# Nanobody mutations against a Neocallimastigaceae PH domain-like protein

Target, a PH domain-like protein from Neocallimastigaceae: MDTAQKHAINLSVLKRYDNSITTIIESSSHVVVYSFEPSLQTWKKKGIEGTMFIFRRTKEPTTGFLVMNRLTPDNLIVYITSNMEIEISGDFVIYKTADDDVNGLWIYEAKDRERVGALLQEYALKI

Starting nanobody, numbered sequentially along the chain: QVQLQESGGGLVQAGGSLRLSCAASGRIYLIITVGWFRQAPGKEREFVAAINQIEDETNYADSVKGRFTISRDNAKNTVYLQMNSLKPEDTAVYYCAAKRGPRSTSEYQYWGQGTQVTVSS

Computed backbone of the complex, before any changes:
Amino acid sequence: MDTAQKHAINLSVLKRYDNSITTIIESSSHVVVYSFEPSLQTWKKKGIEGTMFIFRRTKEPTTGFLVMNRLTPDNLIVYITSNMEIEISGDFVIYKTADDDVNGLWIYEAKDRERVGALLQEYALKI
Amino acid sequence: QVQLQESGGGLVQAGGSLRLSCAASGRIYLIITVGWFRQAPGKEREFVAAINQIEDETNYADSVKGRFTISRDNAKNTVYLQMNSLKPEDTAVYYCAAKRGPRSTSEYQYWGQGTQVTVSS
Repeated sequence: MDTAQKHAINLSVLKRYDNSITTIIESSSHVVVYSFEPSLQTWKKKGIEGTMFIFRRTKEPTTGFLVMNRLTPDNLIVYITSNMEIEISGDFVIYKTADDDVNGLWIYEAKDRERVGALLQEYALKI
Repeated sequence: QVQLQESGGGLVQAGGSLRLSCAASGRIYLIITVGWFRQAPGKEREFVAAINQIEDETNYADSVKGRFTISRDNAKNTVYLQMNSLKPEDTAVYYCAAKRGPRSTSEYQYWGQGTQVTVSS
């Protein structure tokens, strides 16, 4: 299967979760989702890991990301808002939502780490 | 911000043991890697050990492998350096330090005040 065919299939799958999605901007094949537990002051796996897609859609917020979970049917979908804090720490990307939940994305592929983090930070800026 | 405070230094005879603690406070979720460094009089600061809390990976300087163990107590936000079989050459001020992220080429941005370890012969 060539890259264009794989891209089209992935887009059709994403549209099943959010039919307003129009574009896959970027992907990374192995991302593990963590949450920071304030009561325990530690990072824990959220039970979500798989292919991550950064996407554009027609509704506001116009960008987001999805992790297609390989472990259970429960995927992660996050819409990127201008008040989302994003910090990059090596292979770990920390994002904080407006409700003060702190989460992390562990990015297995070294070639993807800088690109994914930079895109997320770019889309979280108010400009 | 993040604050680091070392404790557990002191005077010990050669062959003895000490356990150093590095307590972290503030925005703890920013701390991914904690390291220990030491500086003896007249020498440059040198790396001792580090722990990465996401991967639970540890790294040691060759001079301390097999004698020192770095560990973490998540509930207390504290990193420990267990120092066994101490030698006079281990005498130094020990600093804990933390990395925030890959944007800094110096890698360690948060530093404690240091704790003195003196190993008598």

All structures and outcomes were computed rather than measured, with changes in binding taken from a structure prediction model's rating of each interface.

## Positions across the CDR loops

The first candidate, R103N, replaced a CDR3 arginine with a neutral amide. Arg103 had no assignable partner because the starting nanobody could not be placed reliably on the target. The mutation was predicted to be tolerated, but the placement stayed uncertain and the starting design remained the current lead.

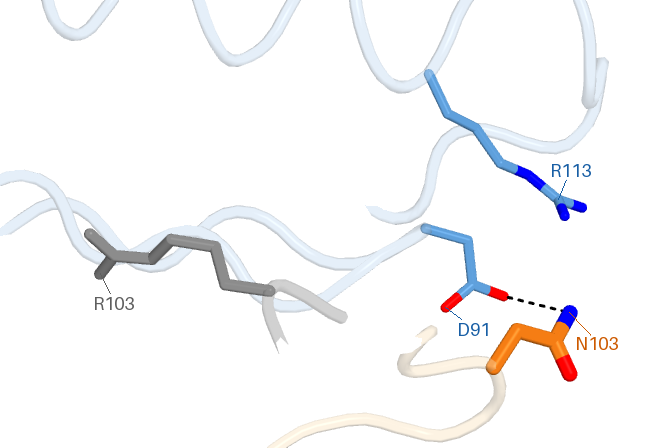
R103N near target Asp91 and Arg113, with the old binder overlaid on the new pose, the old side chain gray, the new one orange and target residues blue. Only one of the repeated predictions is pictured each time, with dashes for its possible hydrogen bonds; the text follows the consensus of the predictions, so the two can differ.

I54E put an acid in place of a hydrophobic CDR2 residue whose contacts were also unknown. It was expected to hurt binding and was dropped. No reliable model emerged to explain why.

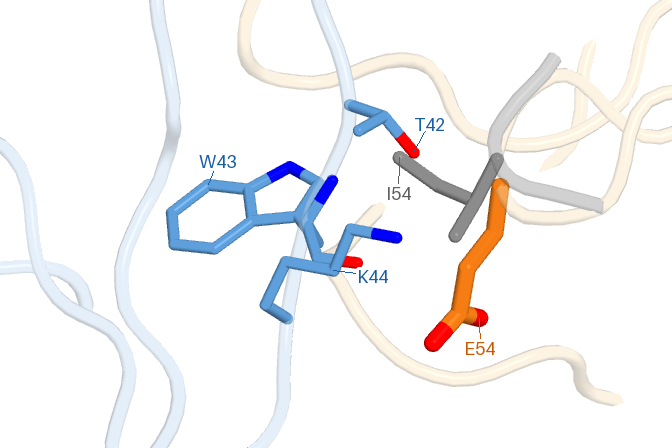
I54E near target Thr42, Trp43 and Lys44, with the old binder overlaid.

In CDR3, S104E added a negative charge at a serine with no known partner. Predicted binding was essentially unchanged, the pose remained unresolved, and the mutation was set aside.

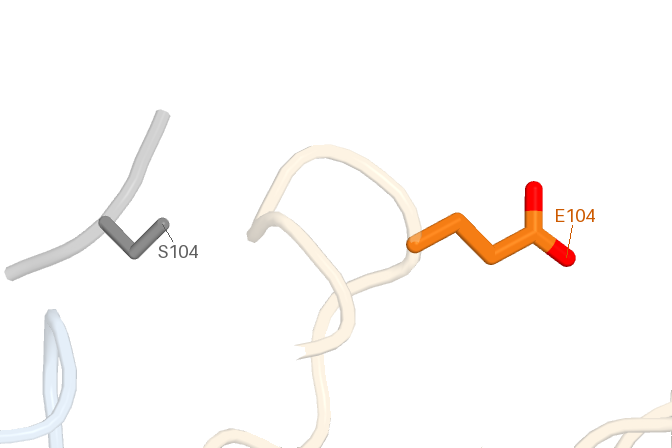
S104E with the old binder overlaid and no target residue close enough to draw.

I28L moved the branch point of a CDR1 side chain that likewise lacked defined contacts. This conservative exchange was neutral by the score, left the pose uncertain and was not kept.

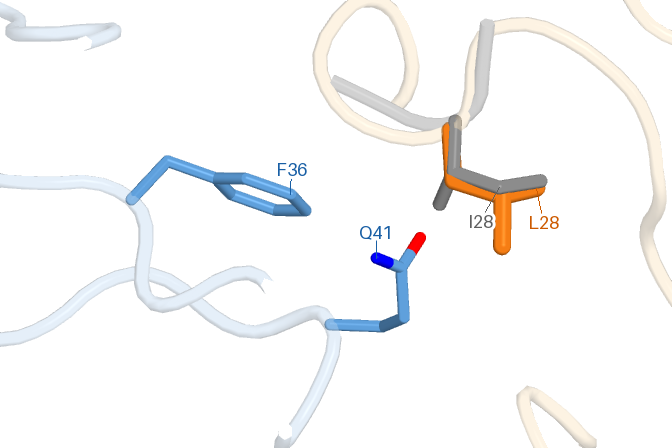
I28L near target Phe36 and Gln41.

The next candidate combined Q53T and E55D, which shortened CDR2 side chains, with P102S, which removed a CDR3 proline. None of the original residues had an established partner. The set was predicted to be damaging and was discarded, with no dependable structure to single out a cause.

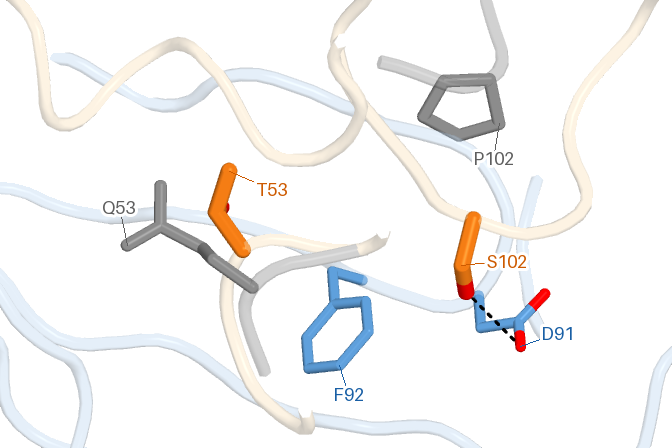
P102S and Q53T with target Asp91 and Phe92, and the old binder overlaid.

Y29W, Q53K and R103Y altered each loop at a site of unknown contacts, enlarging a ring in CDR1 and shifting a positive charge from CDR3 to CDR2. This candidate was inferior by the score and was rejected. Its placement was too uncertain to suggest a reason.

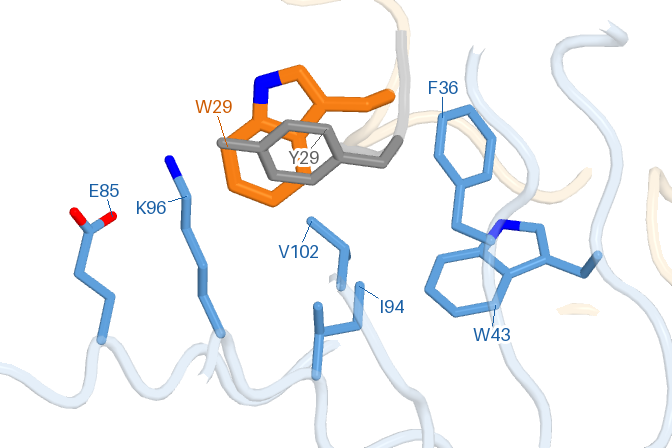
Y29W near target Phe36, Trp43, Glu85, Ile94, Lys96 and Val102.

## CDR1 and CDR3

Y29V alone removed the ring and hydroxyl of CDR1 Tyr29, whose partners were still undefined. The mutation was expected to hurt, so tyrosine stayed. Its ring or hydroxyl may have been useful, although the pose was again unreliable.

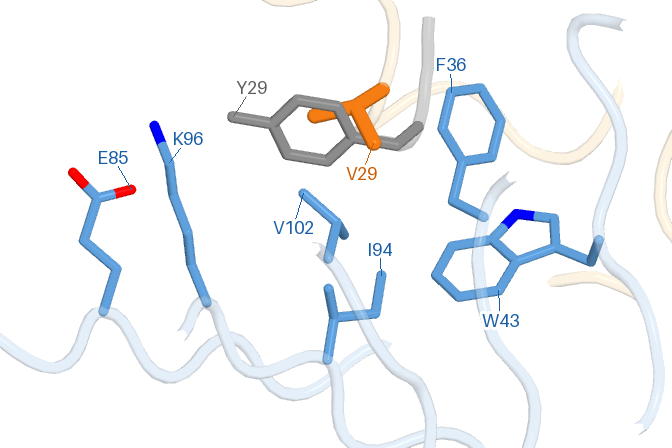
Y29V near target Phe36, Trp43, Glu85, Ile94, Lys96 and Val102.

I28T made a CDR1 position polar, while R100D reversed a CDR3 charge and G101S gave the adjacent glycine a side chain. The old residues had no assignable contacts. Together, the mutations were predicted to stabilize the complex, and the candidate became the current lead.

The nanobody now adopted a credible pose. Its Thr28 hydrogen-bonded to target Gln41. Its Asp100 rested against target Ser89 and hydrogen-bonded to that residue and the Gly90 backbone, while binder Ser101 grazed target Asp91. Short polar side chains plausibly suited this target loop, but no mutation could be credited individually.

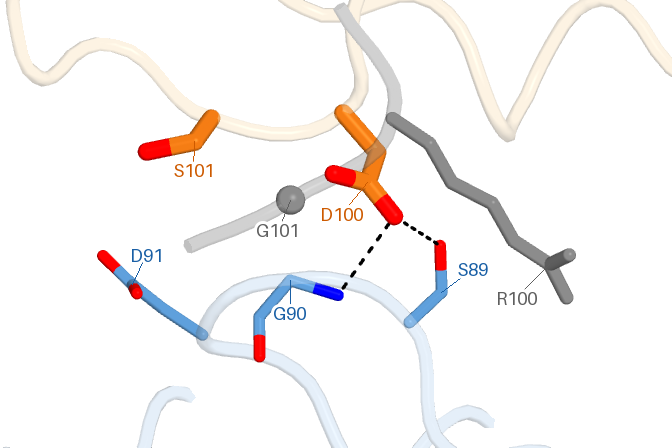
R100D and G101S beside target Ser89, Gly90 and Asp91, with the old binder overlaid.

P102A replaced a CDR3 proline that only brushed target Asp91. Alanine was predicted to be advantageous and was carried forward. Its backbone hydrogen-bonded to Asp91, and binder Ser101 gained a hydrogen bond to the same residue. Proline lacks a backbone NH, so removing it probably supplied a donor and let the loop settle. Serine also offers that NH, but P102S had been tested only with other mutations, before the pose was defined.

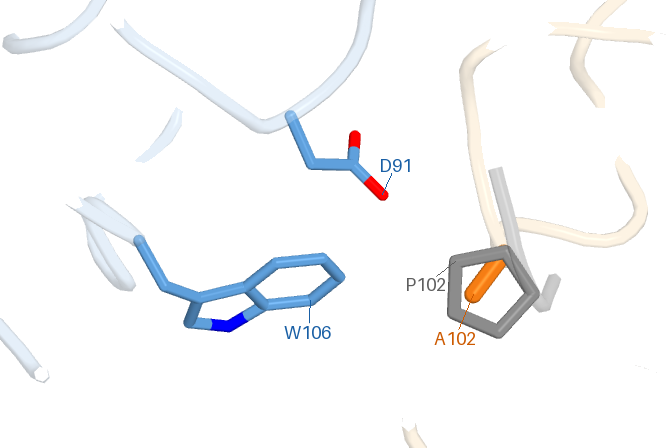
P102A with target Asp91 and Trp106.

## CDR2 and the flanking loops

T33V was paired with Q53T. In CDR1, Thr33 had no persistent target contact, whereas CDR2 Gln53 hydrogen-bonded to target Thr42 and the Trp43 backbone. The pair was superior by the score and joined the current lead. Val33 made no lasting contact either, and Thr53 bonded to Thr42 through its own backbone. The shorter side chain may have let CDR2 sit better against the target strand, though valine could have contributed by shaping the nanobody.

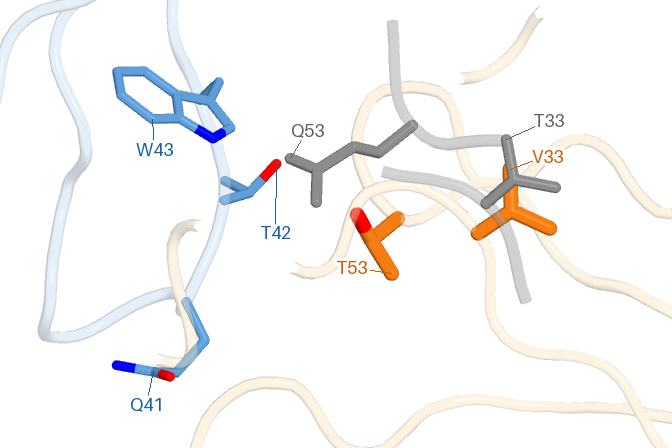
Q53T and T33V with target Gln41, Thr42 and Trp43.

The following candidate carried the reversion T53Q with D100N and T105E in CDR3. Thr53 had provided the backbone bond to target Thr42, and Thr105 had no stable partner. Asp100 had bonded to target Ser89 and the Gly90 backbone, and its main chain paired with that of Asp91. The combination was predicted to destabilize the complex and was abandoned.

Gln53 now merely skimmed target Gln41, Thr42 and Trp43, and Glu105 found no partner. Asn100 kept the Ser89 and Asp91 bonds but lost the one to Gly90, perhaps because an amide accepts hydrogen bonds less well than a carboxylate. Binder Tyr29 also lost a hydrogen bond to target Glu87, and binder Ser101 no longer packed against Gly90. Either loop could have been responsible.

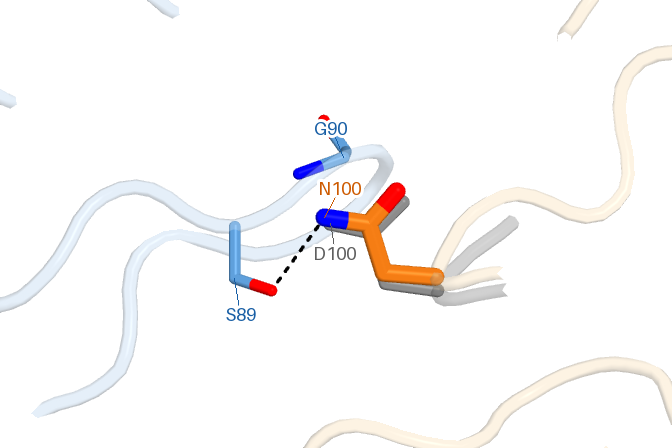
D100N beside target Ser89 and Gly90.

I54Q placed a polar amide where CDR2 Ile54 had lain against target Trp43. It was expected to hurt binding, and isoleucine was retained. Gln54 leaned on target Thr42 and bonded to the Trp43 backbone, and framework Asn74 gained a bond to the target Leu40 backbone. However, binder Ile32 left target Phe92, binder Thr53 lost its Thr42 bond, and framework Arg72 lost its bond to the target Gln41 backbone. Since glutamate had also fared worse here, the position appeared to need a hydrophobic side chain.

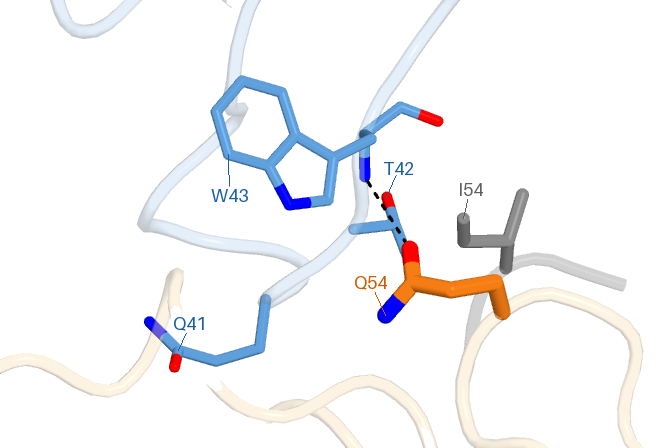
I54Q beside target Gln41, Thr42 and Trp43.

D56E lengthened a CDR2 acid, while S104E and T105D added negative charges to CDR3. None of the replaced residues touched the target consistently. The set was expected to help and was adopted into the current lead. The new residues also lacked steady contacts, leaving the gain unexplained. Loop shape or longer-range electrostatics might have mattered, and S104E alone had been neutral in the starting design.

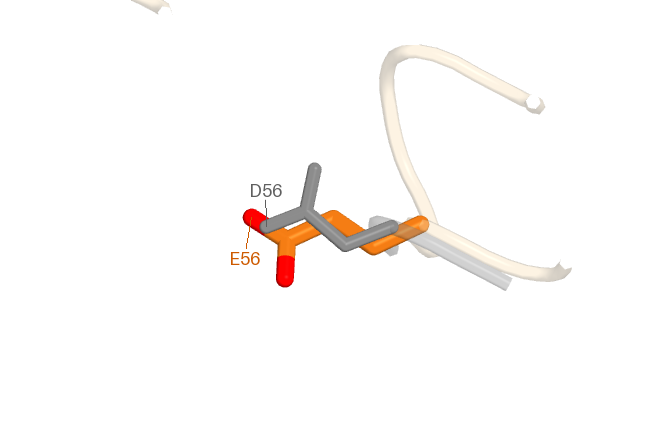
D56E with no target residue close enough to draw.

## CDR1 and the far end of CDR3

T28I and L30Y made CDR1 bulkier. Thr28 had hydrogen-bonded to target Gln41, while Leu30 lightly touched target Glu87, Ser89 and Ile94. The candidate was inferior by the score and was not pursued. Ile28 traded the Gln41 bond for packing against target Phe36. Tyr30 pressed against the residues leucine had grazed and bonded to Glu87, but binder Ser101 lost its packing on target Gly90. The missing Gln41 bond or a disturbance of CDR3 may have outweighed the added contact.

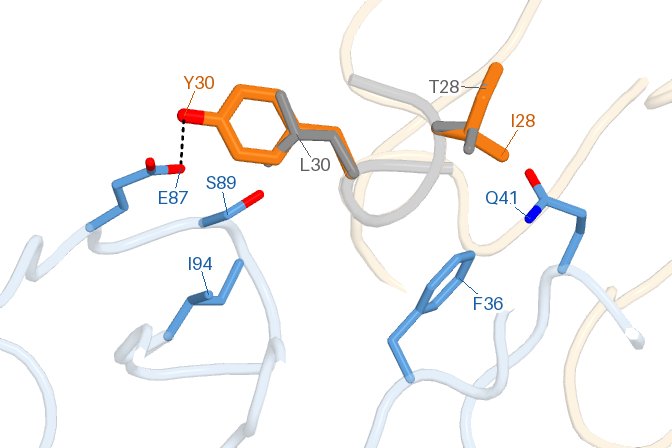
L30Y and T28I with target Phe36, Gln41, Glu87, Ser89 and Ile94.

I32M substituted a longer, unbranched side chain for the CDR1 isoleucine resting on target Phe92. Methionine was predicted to be damaging, so Ile32 stayed. Met32 reached both Phe92 and target Trp43, and binder Arg27 was no longer near the like-charged target Lys96. These seemingly favorable changes did not explain the result, though ordering a flexible methionine may have carried a cost.

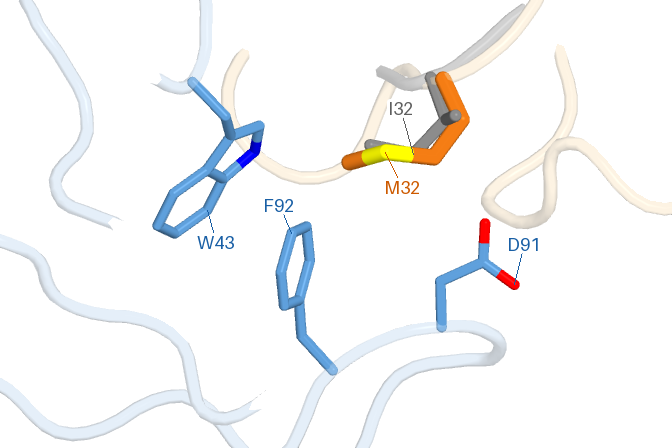
I32M near target Trp43, Asp91 and Phe92.

S106A and E107T removed a hydroxyl and a charge from CDR3 positions without lasting target contacts. The pair was predicted to be tolerated but offered no gain and was left out. Neither new residue engaged the target. Binder Arg103 lost its salt bridge to target Asp91, possibly offset by relief of the repulsion between binder Arg27 and target Lys96.

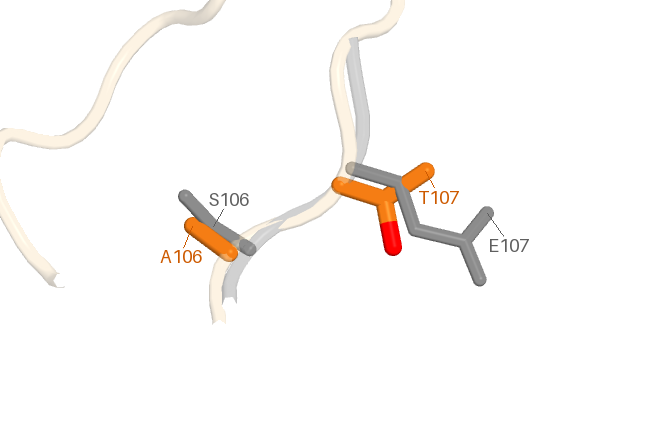
S106A and E107T with no target residue close enough to draw.

## The whole interface

The best design carried I28T, T33V, Q53T, D56E, R100D, G101S, P102A, S104E and T105D. It was far superior to the start by the score, and its interface was modelled with confidence.

Final nanobody: QVQLQESGGGLVQAGGSLRLSCAASGRTYLIIVVGWFRQAPGKEREFVAAINTIEEETNYADSVKGRFTISRDNAKNTVYLQMNSLKPEDTAVYYCAAKDSAREDSEYQYWGQGTQVTVSS

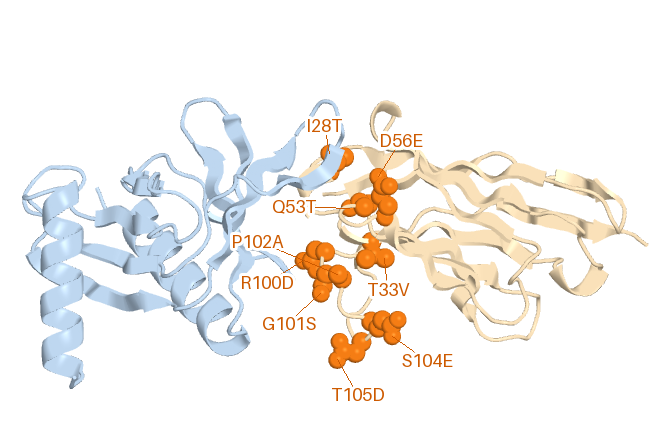
The final complex, with the target pale blue, the binder pale orange and side chains that differ from the start as orange spheres.

The predictions favored aromatic and branched hydrophobic side chains against the target's strands and Phe92. Binder Tyr29 packed against target Phe36, Trp43, Ile94, Lys96 and Val102 and hydrogen-bonded to Trp43, Glu87 and Lys96. Binder Ile32 and Ile54 covered target Phe92, with Ile54 also meeting Trp43.

Polar partners were favored around this core. Binder Thr28, Arg72 and Asn77 bonded to target Gln41, the binder Thr53 backbone held target Thr42, and framework Asn74 rested on target Leu40. The target's Ser89–Asp91 loop suited short CDR3 residues with available backbone donors, here Asp100, Ser101 and Ala102. Binder Arg27 and Arg103 formed salt bridges with target Glu87 and Asp91, respectively, though they also lay near the positive target residues Lys96 and Arg113.

The predictions argued against valine at binder position 29, methionine at 32, glutamine or glutamate at 54, proline at 102, and enlarging 28 and 30 together. They favored preserving the hydrophobic core and its surrounding hydrogen bonds over simply adding contact.